The surface of Immunity protein 26, from Bacteroidota, that this nanobody covered was a largely hydrophobic stretch of loops and short helices at the N-terminus, together with a neighbouring segment from much later in the chain.

Target sequence: MGRLSDFFPEGIKQEIANFNLEIGNVIKCFTSHTNPPKEKRFVILGINDEGNYVGSVFINTNVNFNIINSQELLELQYPIKNQANDYLDHDSFIDCSELFEFDRQSLYDLLMKEPERALGKVLPEDLEKLFTLVKSSPIIEPKILKEYKLN

Starting nanobody: EVQLVESGGGLVRAGGSLRLSCAASLRIPLDWIFMVGWFRQDPGKEREFVAAIVVRIGYPSYPDSVKGRFTISKDNARNAVYLQMNNLKPEDTAVYYCAVDRNGGLDIDAFNYWGQGTQVTVSS

A model of the two together, with the target as the first chain:
């Protein structure tokens, strides 16, 4: 049996990449948003008006208590189970305290080259809870929340 | 999770037609499904790709072995996908499976949800 991809035209890969850059999608990519830079999984929660940036929250296996150092910030860590969510390797926490921007074209180019970095969408009920938590973050500037329609 | 229910299988003479249906659970909206596929399997063999449709745009794909005879389609109103099988041949005899690809992968492993299967038997 040949590869399933052999049955689809070139334009379908563009449609797949666009499908995987929508709100709720989980992407794994190397990012300098962390120190040191490393591979991270993140959930896209918003797209700016121009459509050229996505606002995202990171998925962590463990809570980093050097950064998450108050009860308020700890309450913004959303626990998520690997068993029900195949975009995860381990039980994890989604950190809704901060929002990180990614250039959409760069992610698109990445997914065209490495489509396996698109890991699927969070469930609708999880997405709604993530919206609620992000809106309550004391760290995210109100103008950023407004820019990504998370206000 | 997603529950898939196939129907429409059965016994038919060579040259005949059957229409298979696949209905998905409403727990996952259609907008969150990238692709629905049909696969078939003879005992002791690997599953064979039969047809797929990219749900959002309605794009169908088929291997040469069934192209021109089989048609995959969707019905948004009934939240269902169909496989119309015309001019059936004895070699089309197999268990037919409906499967869902939520993630947009182009690999059989991207199909994370599978139905129970429905038997299609084509007699000479």
């Amino acid at each position: 049996m040949g590869r399933l991809s052999d049955f689809f035209p070139e334009g379908i890969k563009q449609e797949i990449a666009n499908f995987n850059l929508e709100i709720g999608n989980v992407i794994k990519c190397f990012t300098s948003h962390t120190n040191p830079p490393k591979e991270k999984r993140f959930v896209i929660l918003g797209i700016n008006d121009e459509g050229n940036y996505v606002g995202s929250v990171f998925i962590n296996t463990n809570v980093n208590f050097n950064i998450i150092n108050s009860q308020e910030l700890l309450e913004l860590q959303y626990p998520i189970k690997n068993q029900a969510n195949d975009y995860l390797d381990h039980d994890s926490f989604i950190d809704c305290s901060e929002l990180f921007e990614f250039d959409r074209q760069s992610l698109y180019d990445l997914l065209m080259k490495e489509p396996e970095r698109a890991l699927g969408k969070v469930l609708p009920e999880d997405l709604e809870k993530l919206f609620t938590l992000v809106k309550s973050s004391p760290i995210i500037e109100p103008k950023i929340l407004k820019e990504y329609k998370l206000n | 999770e997603v529950q898939l229910v196939e129907s429409g299988g059965g016994l038919v003479r060579a040259g005949g037609s059957l229409r298979l249906s696949c209905a998905a659970s409403l727990r996952i909206p259609l907008d969150w499904i990238f692709m629905v596929g049909w696969f078939r399997q003879d005992p002791g063999k690997e599953r064979e790709f039969v047809a797929a449709i990219v749900v959002r745009i309605g794009y169908p794909s088929y291997p040469d072995s069934v192209k021109g005879r089989f048609t995959i389609s969707k019905d948004n109103a009934r939240n269902a996908v169909y496989l119309q099988m015309n001019n059936l041949k004895p070699e089309d005899t197999a268990v037919y499976y409906c499967a869902v690809d939520r993630n947009g992968g182009l690999d059989i492993d991207a199909f994370n949800y599978w139905g129970q299967g429905t038997q299609v038997t084509v007699s000479s």

Numbering runs sequentially along each chain, not by an antibody scheme. At the outset, the binder's framework lay against target Met1, Leu4 and Phe7, CDR2 covered target Phe8 and Phe19, and CDR1 and CDR3 reached across to target Lys121. All structures and outcomes here were predicted by computation, and none was tested experimentally.

## Variant 1: CDR1 and CDR3

Changing Ile33 to Val, Arg102 to Tyr and Gly104 to Ser loosened the binder's predicted hold relative to the starting design. Binder Arg102 had hydrogen-bonded to the backbone of target Lys121, while the other two residues only grazed the target. The variant could not be placed reliably, so contacts offered no explanation.

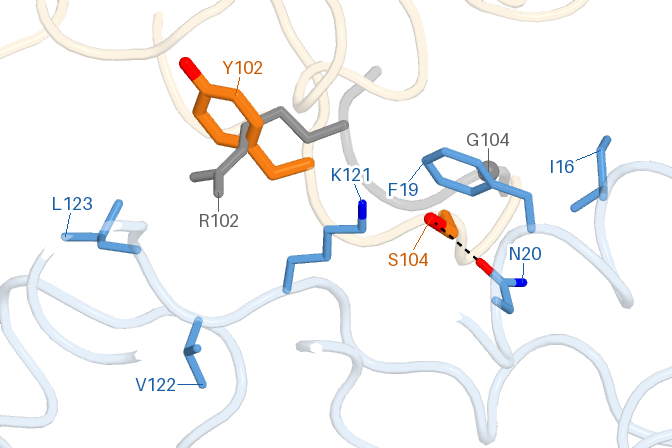
Arg102 to Tyr and Gly104 to Ser are shown near target Asn20 and Lys121, with old side chains gray, new ones orange and target residues blue. Each close-up shows one of several predicted models, with close polar atoms joined by dashes; the text follows the consensus of the predictions, so the two can differ.

## Variant 2: All three loops

For Pro29 to Val, Tyr59 to Asp, Arg102 to Gly and Gly104 to Phe, computed binding decreased. The binder lost Tyr59's contact with target Phe8 and Pro9, and Arg102's bond to target Lys121. The new Phe104 met target Pro115, apparently too little compensation.

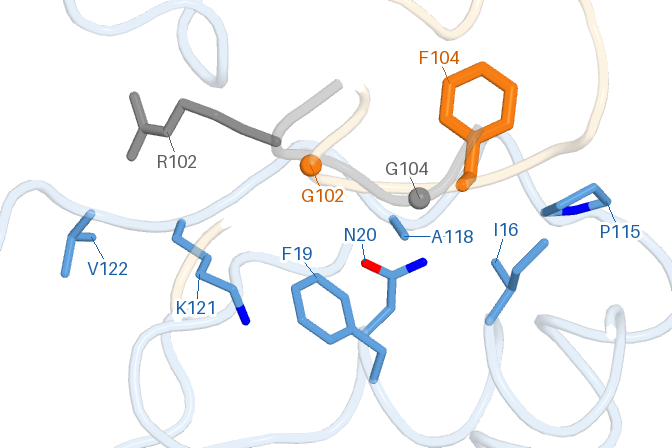
Arg102 to Gly and Gly104 to Phe are shown with target Asn20, Pro115 and Lys121.

## Variant 3: Along CDR2

With Arg56 to Met, Tyr59 to Gly and Ser61 to Pro, the variant was a weaker predicted binder than the current lead. The original residues had supplied, respectively, a salt bridge to target Glu22, cover for target Phe8 and Pro9, and a hydrogen bond to the backbone of target Phe7. The replacements lacked the necessary groups, but no dependable pose emerged to confirm that explanation.

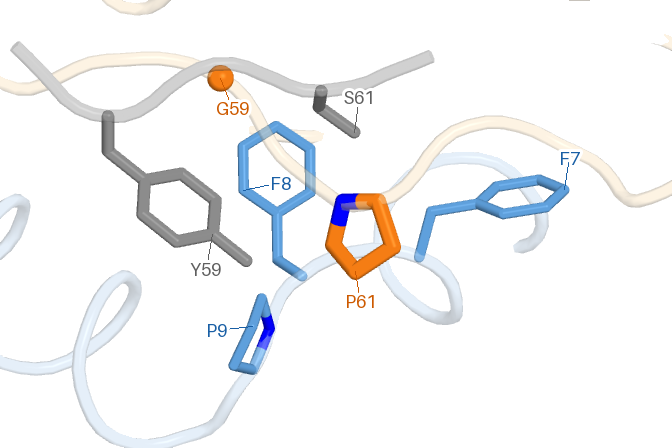
Ser61 to Pro and Tyr59 to Gly appear beside target Phe7, Phe8 and Pro9.

## Variant 4: Position 57

Changing Ile57 to Phe left the modelled hold about the same, and the change was not kept. The ring rested on target Glu15, which isoleucine had only brushed, but binder Tyr59 came off target Phe8, perhaps cancelling the gain.

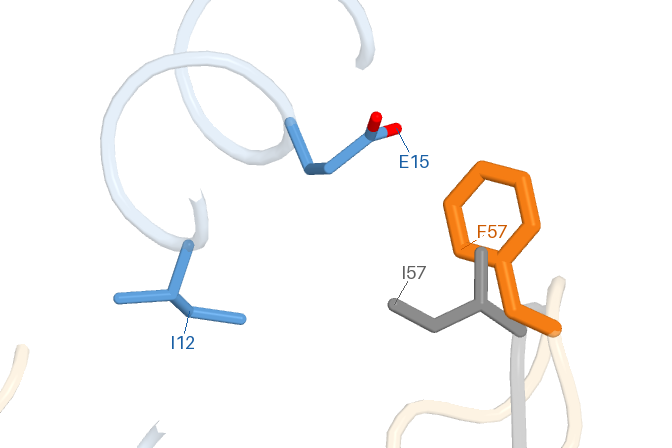
Ile57 to Phe is shown with target Ile12 and Glu15.

## Variant 5: Two arginines and a tyrosine

Predicted binding fell with Ile33 to Tyr, Phe34 to Arg and Gly104 to Arg. Binder Phe34 had lain against target Ile16 and Phe19, whereas neither arginine made more than glancing contact. Giving up hydrophobic packing without gaining a firm polar partner may have been the cost.

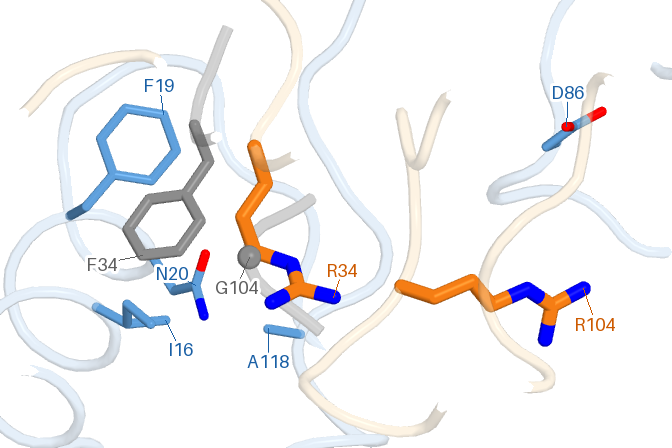
Phe34 to Arg and Gly104 to Arg appear among target Ile16, Phe19, Asn20 and Asp86.

## Variant 6: Position 107

Asp107 to Glu made a stronger predicted binder, which became the current lead. In CDR3, the aspartate had scarcely reached target Leu4. Glutamate, one methylene longer, hydrogen-bonded to target Ser5, so reach probably mattered, the charge being unchanged. Neighbouring binder Leu106 also gained contact with target Ile12.

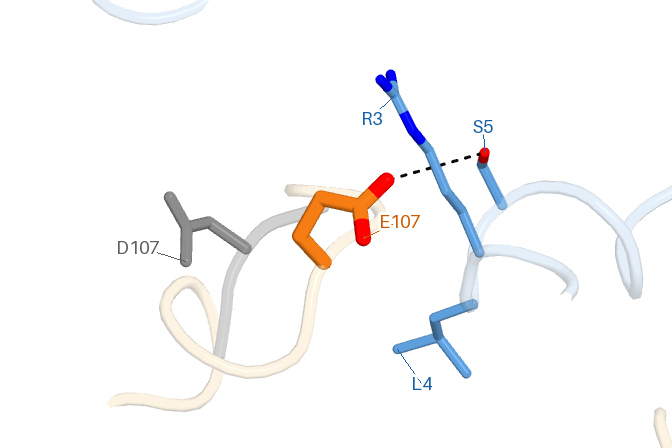
Asp107 to Glu is shown beside target Arg3, Leu4 and Ser5.

## Variant 7: Positions 29, 102 and 103

Changing Pro29 to Ala, Arg102 to Leu and Asn103 to Trp made the computed hold far looser. In the current lead, Arg102 formed a salt bridge with target Asp86 and bonded to the backbone of target Lys121. Leucine did neither, and binder Tyr113 also lost its bond to Asp86. Binder Trp103 kept a backbone bond to target Asn20 while adding bulk against target Gly120 and Lys121. Either the polar losses or that bulk could have been responsible.

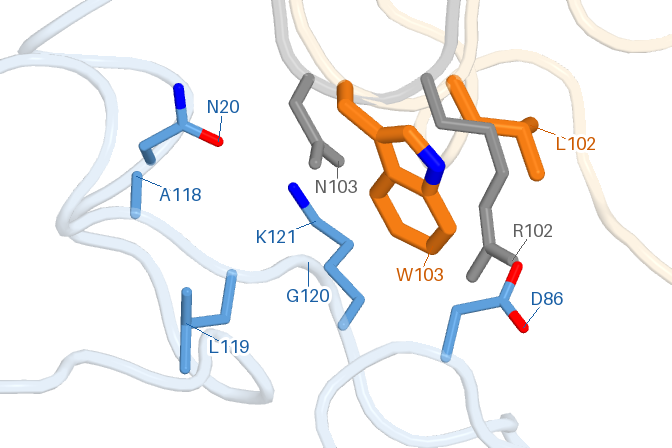
Asn103 to Trp and Arg102 to Leu appear with target Asn20, Asp86, Gly120 and Lys121.

## Variant 8: Positions 32, 103 and 108

For Trp32 to Tyr, Asn103 to Thr and Ile108 to Phe, predicted binding increased greatly, and all three were carried forward. Where binder Ile108 had only skimmed target Leu4, phenylalanine lay along target Met1, Gly2, Arg3 and Leu4. The pose shifted, bringing framework Phe39 and Phe49 against Met1 as well.

Binder Thr103 exchanged the backbone bond to target Asn20 for contact with target Leu119, and binder Tyr32 kept target Pro124 but released Lys121 and Leu127. Aromatic packing around the target's N-terminus was a plausible source of the gain, though no change was isolated.

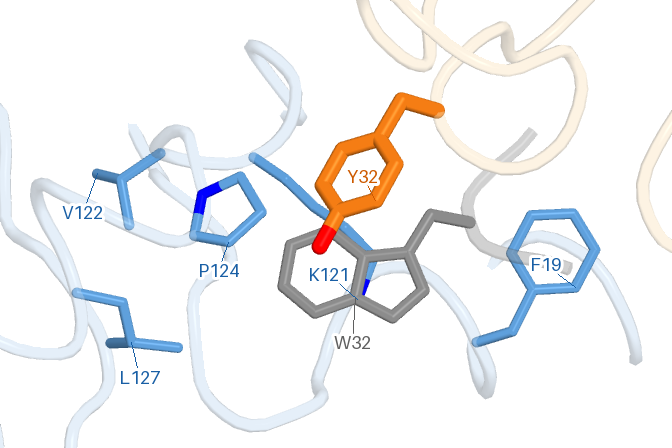
Trp32 to Tyr is shown with target Lys121, Pro124 and Leu127.

## Variant 9: CDR2 and CDR3

With Arg56 to Trp, Arg102 to Glu and Thr103 to Ile, the variant was a far weaker predicted binder than the current lead. Binder Trp56 still touched target Phe19 but could not pair with target Glu22. Binder Glu102 put a negative charge beside target Asp86, where arginine had formed a salt bridge. Both electrostatic changes probably hurt.

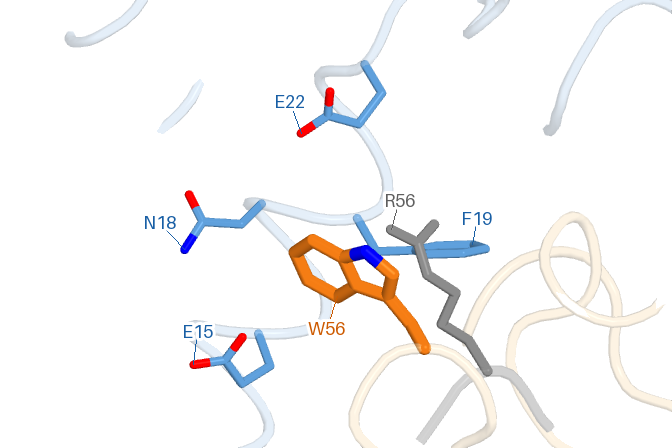
Arg56 to Trp appears beside target Glu15, Phe19 and Glu22.

## Variant 10: Three aromatics and a leucine

Changing Tyr32 to Ala, Leu106 to Asp, Phe108 to Leu and Tyr113 to Phe greatly loosened the modelled hold. Binder Leu106 had nestled among target Ser5, Phe8, Ile16 and Pro115, a mostly nonpolar site where aspartate found no stable contact. Binder Leu108 hardly reached target Met1, binder Phe113 lacked the hydroxyl that had bonded to target Asp86, and binder Ala32 left target Pro124. The pose also moved, and these effects could not be separated.

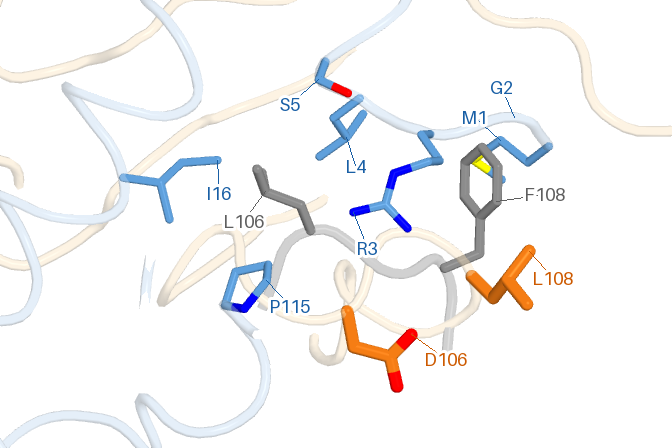
Leu106 to Asp and Phe108 to Leu are shown with target Met1 through Ser5, Ile16 and Pro115.

## Variant 11: Positions 32, 56, 105 and 108

Computed binding dropped sharply with Tyr32 to Thr, Arg56 to Val, Gly105 to Asp and Phe108 to Asn. In a shifted pose, the binder's small, polar Asn108 let go of the target's N-terminus, and its Val56 made no salt bridge to target Glu22. Binder Asp105 sat near target Glu116, possibly adding repulsion.

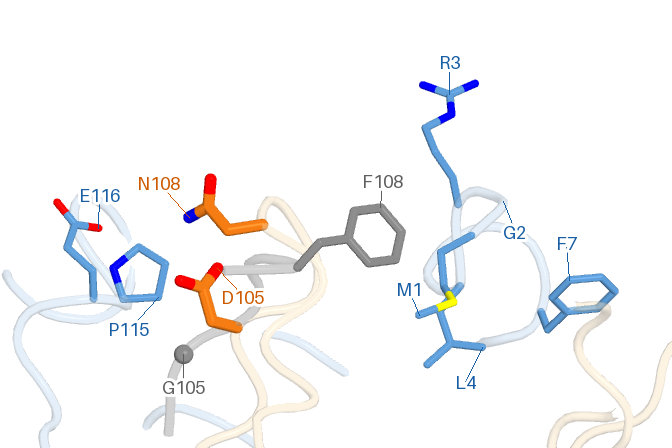
Phe108 to Asn and Gly105 to Asp appear with target Met1 through Leu4, Pro115 and Glu116.

## Variant 12: Positions 56, 61, 103 and 108

Arg56 to Val, Ser61 to Glu, Thr103 to Val and Phe108 to Leu produced a much weaker predicted binder. The salt bridge to target Glu22, the bond to target Phe7 and most of position 108's packing disappeared. Binder Val103 gained a backbone bond with target Gly120, which evidently did not make up the difference.

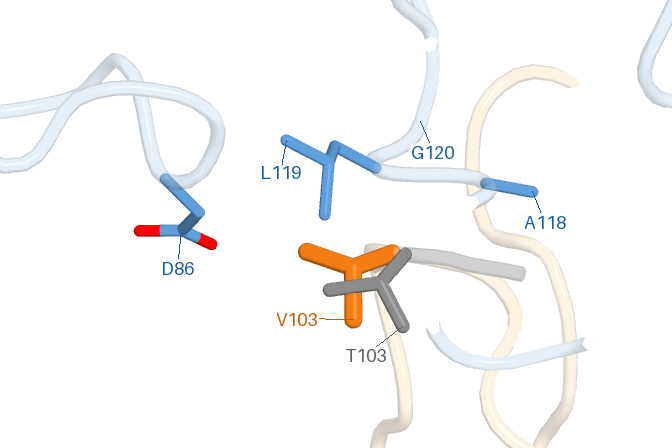
Thr103 to Val is shown with target Asp86, Leu119 and Gly120.

## Variant 13: Positions 34, 57, 102 and 105

Changing Phe34 to Lys, Ile57 to Leu, Arg102 to Leu and Gly105 to Ser tightened the predicted hold, and this variant became the current lead. Binder Lys34 traded hydrophobic packing for hydrogen bonds to target Asn20 and Asn25. The binder's Leu57 added target Glu15 to its contacts with Ile12 and Phe19, and its Ser105 settled against target Glu116.

No single change could be credited. However, binder Leu102 gave up the salt bridge to target Asp86, so that pairing was dispensable here, and the same change need not have caused variant 7's decline.

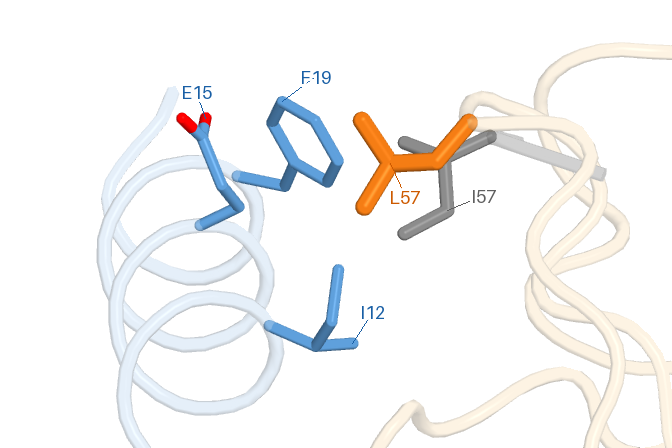
Ile57 to Leu appears beside target Ile12, Glu15 and Phe19.

## Variant 14: Position 106

For Leu106 to Ala, modelled binding decreased. Leucine had filled the space between target Ser5, Phe8, Lys13 and Pro115, while alanine offered only a backbone bond to Ser5. Binder Lys34's hydrogen bonds also vanished, but lost side-chain packing was the most direct explanation.

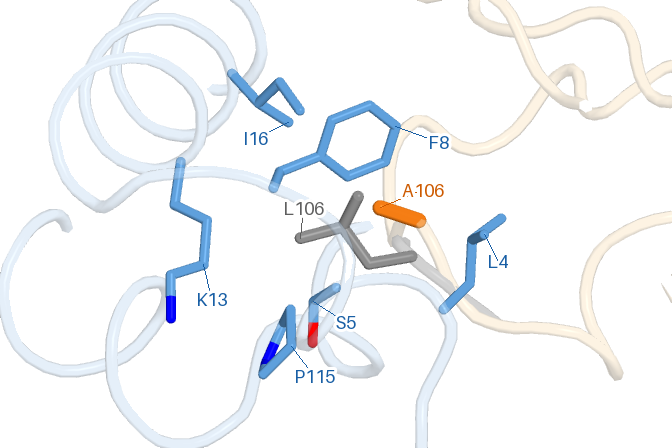
Leu106 to Ala is shown among target Ser5, Phe8, Lys13 and Pro115.

## Variant 15: Along CDR3

With Thr103 to Leu, Ser105 to Trp, Leu106 to His and Asn112 to Tyr, the variant was expected to bind far more weakly than the current lead. The binder's more polar His106 lost target Ser5 and Phe8, and framework Phe39 and Phe49 left target Met1. Although binder Trp105 bonded to the backbone of target Glu116, the bulkier loop seemed to fit less well.

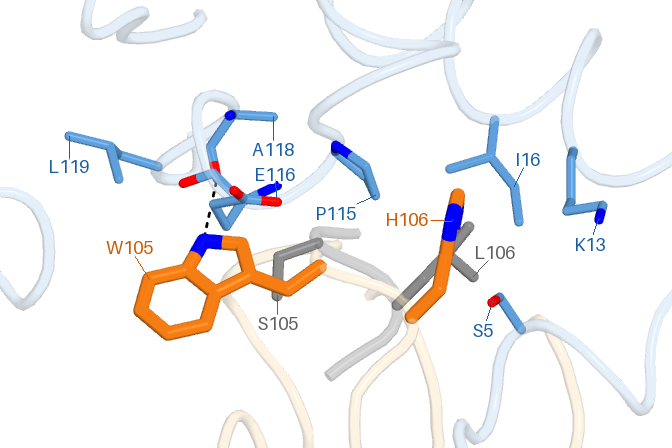
Leu106 to His and Ser105 to Trp appear with target Ser5, Lys13, Pro115 and Glu116.

## Variant 16: Position 56

Changing Arg56 to Thr loosened the computed hold. Threonine preserved contact with target Phe19 but lost the salt bridge to target Glu22. This lone change gave the clearest evidence for that charge pair, consistent with every earlier replacement of binder Arg56.

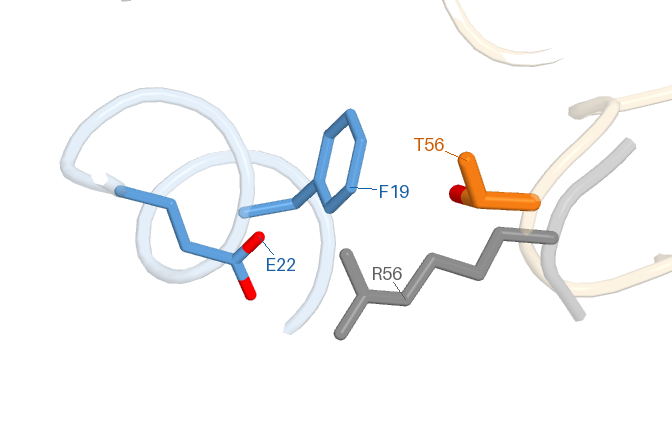
Arg56 to Thr is shown with target Phe19 and Glu22.

## Variant 17: Position 54

Predicted binding was essentially unchanged by Val54 to Ala, so the current lead stood. Valine in CDR2 had rested on target Phe8 and Ile16, which alanine only grazed. The hydrogen bonds from binder Lys34 and Ser61 also disappeared. The contacts did not explain this tolerance, which cautioned against treating those bonds as essential.

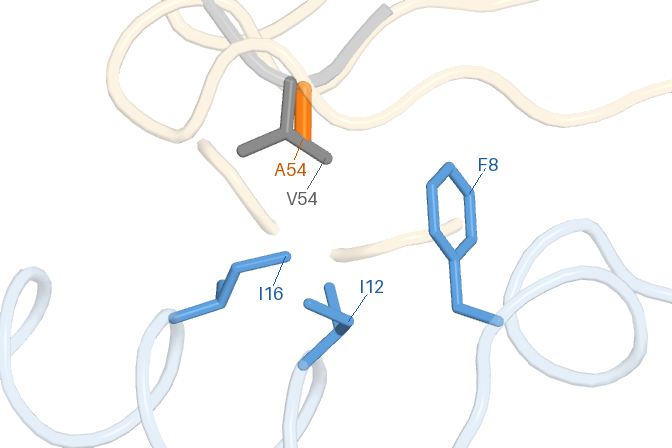
Val54 to Ala appears beside target Phe8, Ile12 and Ile16.

## The final design and the target's preferences

Variant 13 was the best overall, with far stronger predicted binding than the start and a confidently modelled interface. It carried Trp32 to Tyr, Phe34 to Lys, Ile57 to Leu, Arg102 to Leu, Asn103 to Thr, Gly105 to Ser, Asp107 to Glu and Ile108 to Phe.

Final nanobody: EVQLVESGGGLVRAGGSLRLSCAASLRIPLDYIKMVGWFRQDPGKEREFVAAIVVRLGYPSYPDSVKGRFTISKDNARNAVYLQMNNLKPEDTAVYYCAVDLTGSLEFDAFNYWGQGTQVTVSS

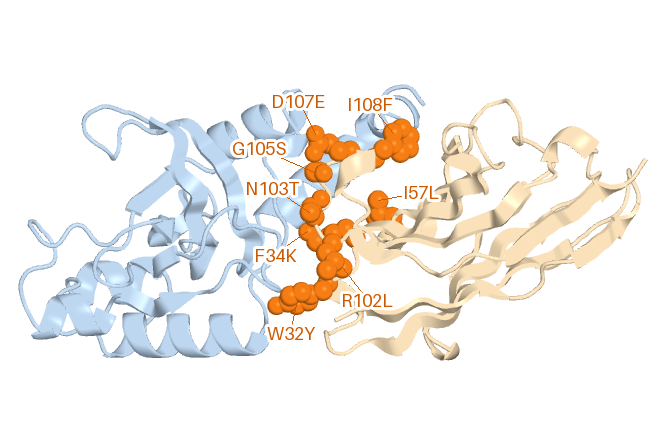
The whole final complex is shown with the target pale blue, the binder pale orange and side chains that differ from the start as orange spheres.

The predictions favored hydrophobic cover over the target's N-terminal region, supported by a salt bridge. Single changes backed three binder residues: a bulky, nonpolar Leu106 between target Phe8 and Pro115, a positive Arg56 opposite target Glu22, and the longer Glu107 over aspartate. Grouped changes pointed to an aromatic Phe108 on target Met1 through Leu4, alongside the framework phenylalanines, and more tentatively to binder Tyr59 over target Phe8 and Pro9. Binder positions 54 and 57 allowed some latitude, as did 34 and 102 in one combination.

The predictions disfavored removing the binder's charge at 56 or shrinking 106. With less certainty, they also argued against polar residues at 106, losing the ring at 108, replacing binder Gly104, and placing acidic side chains at 102 or 105, beside target Asp86 and Glu116.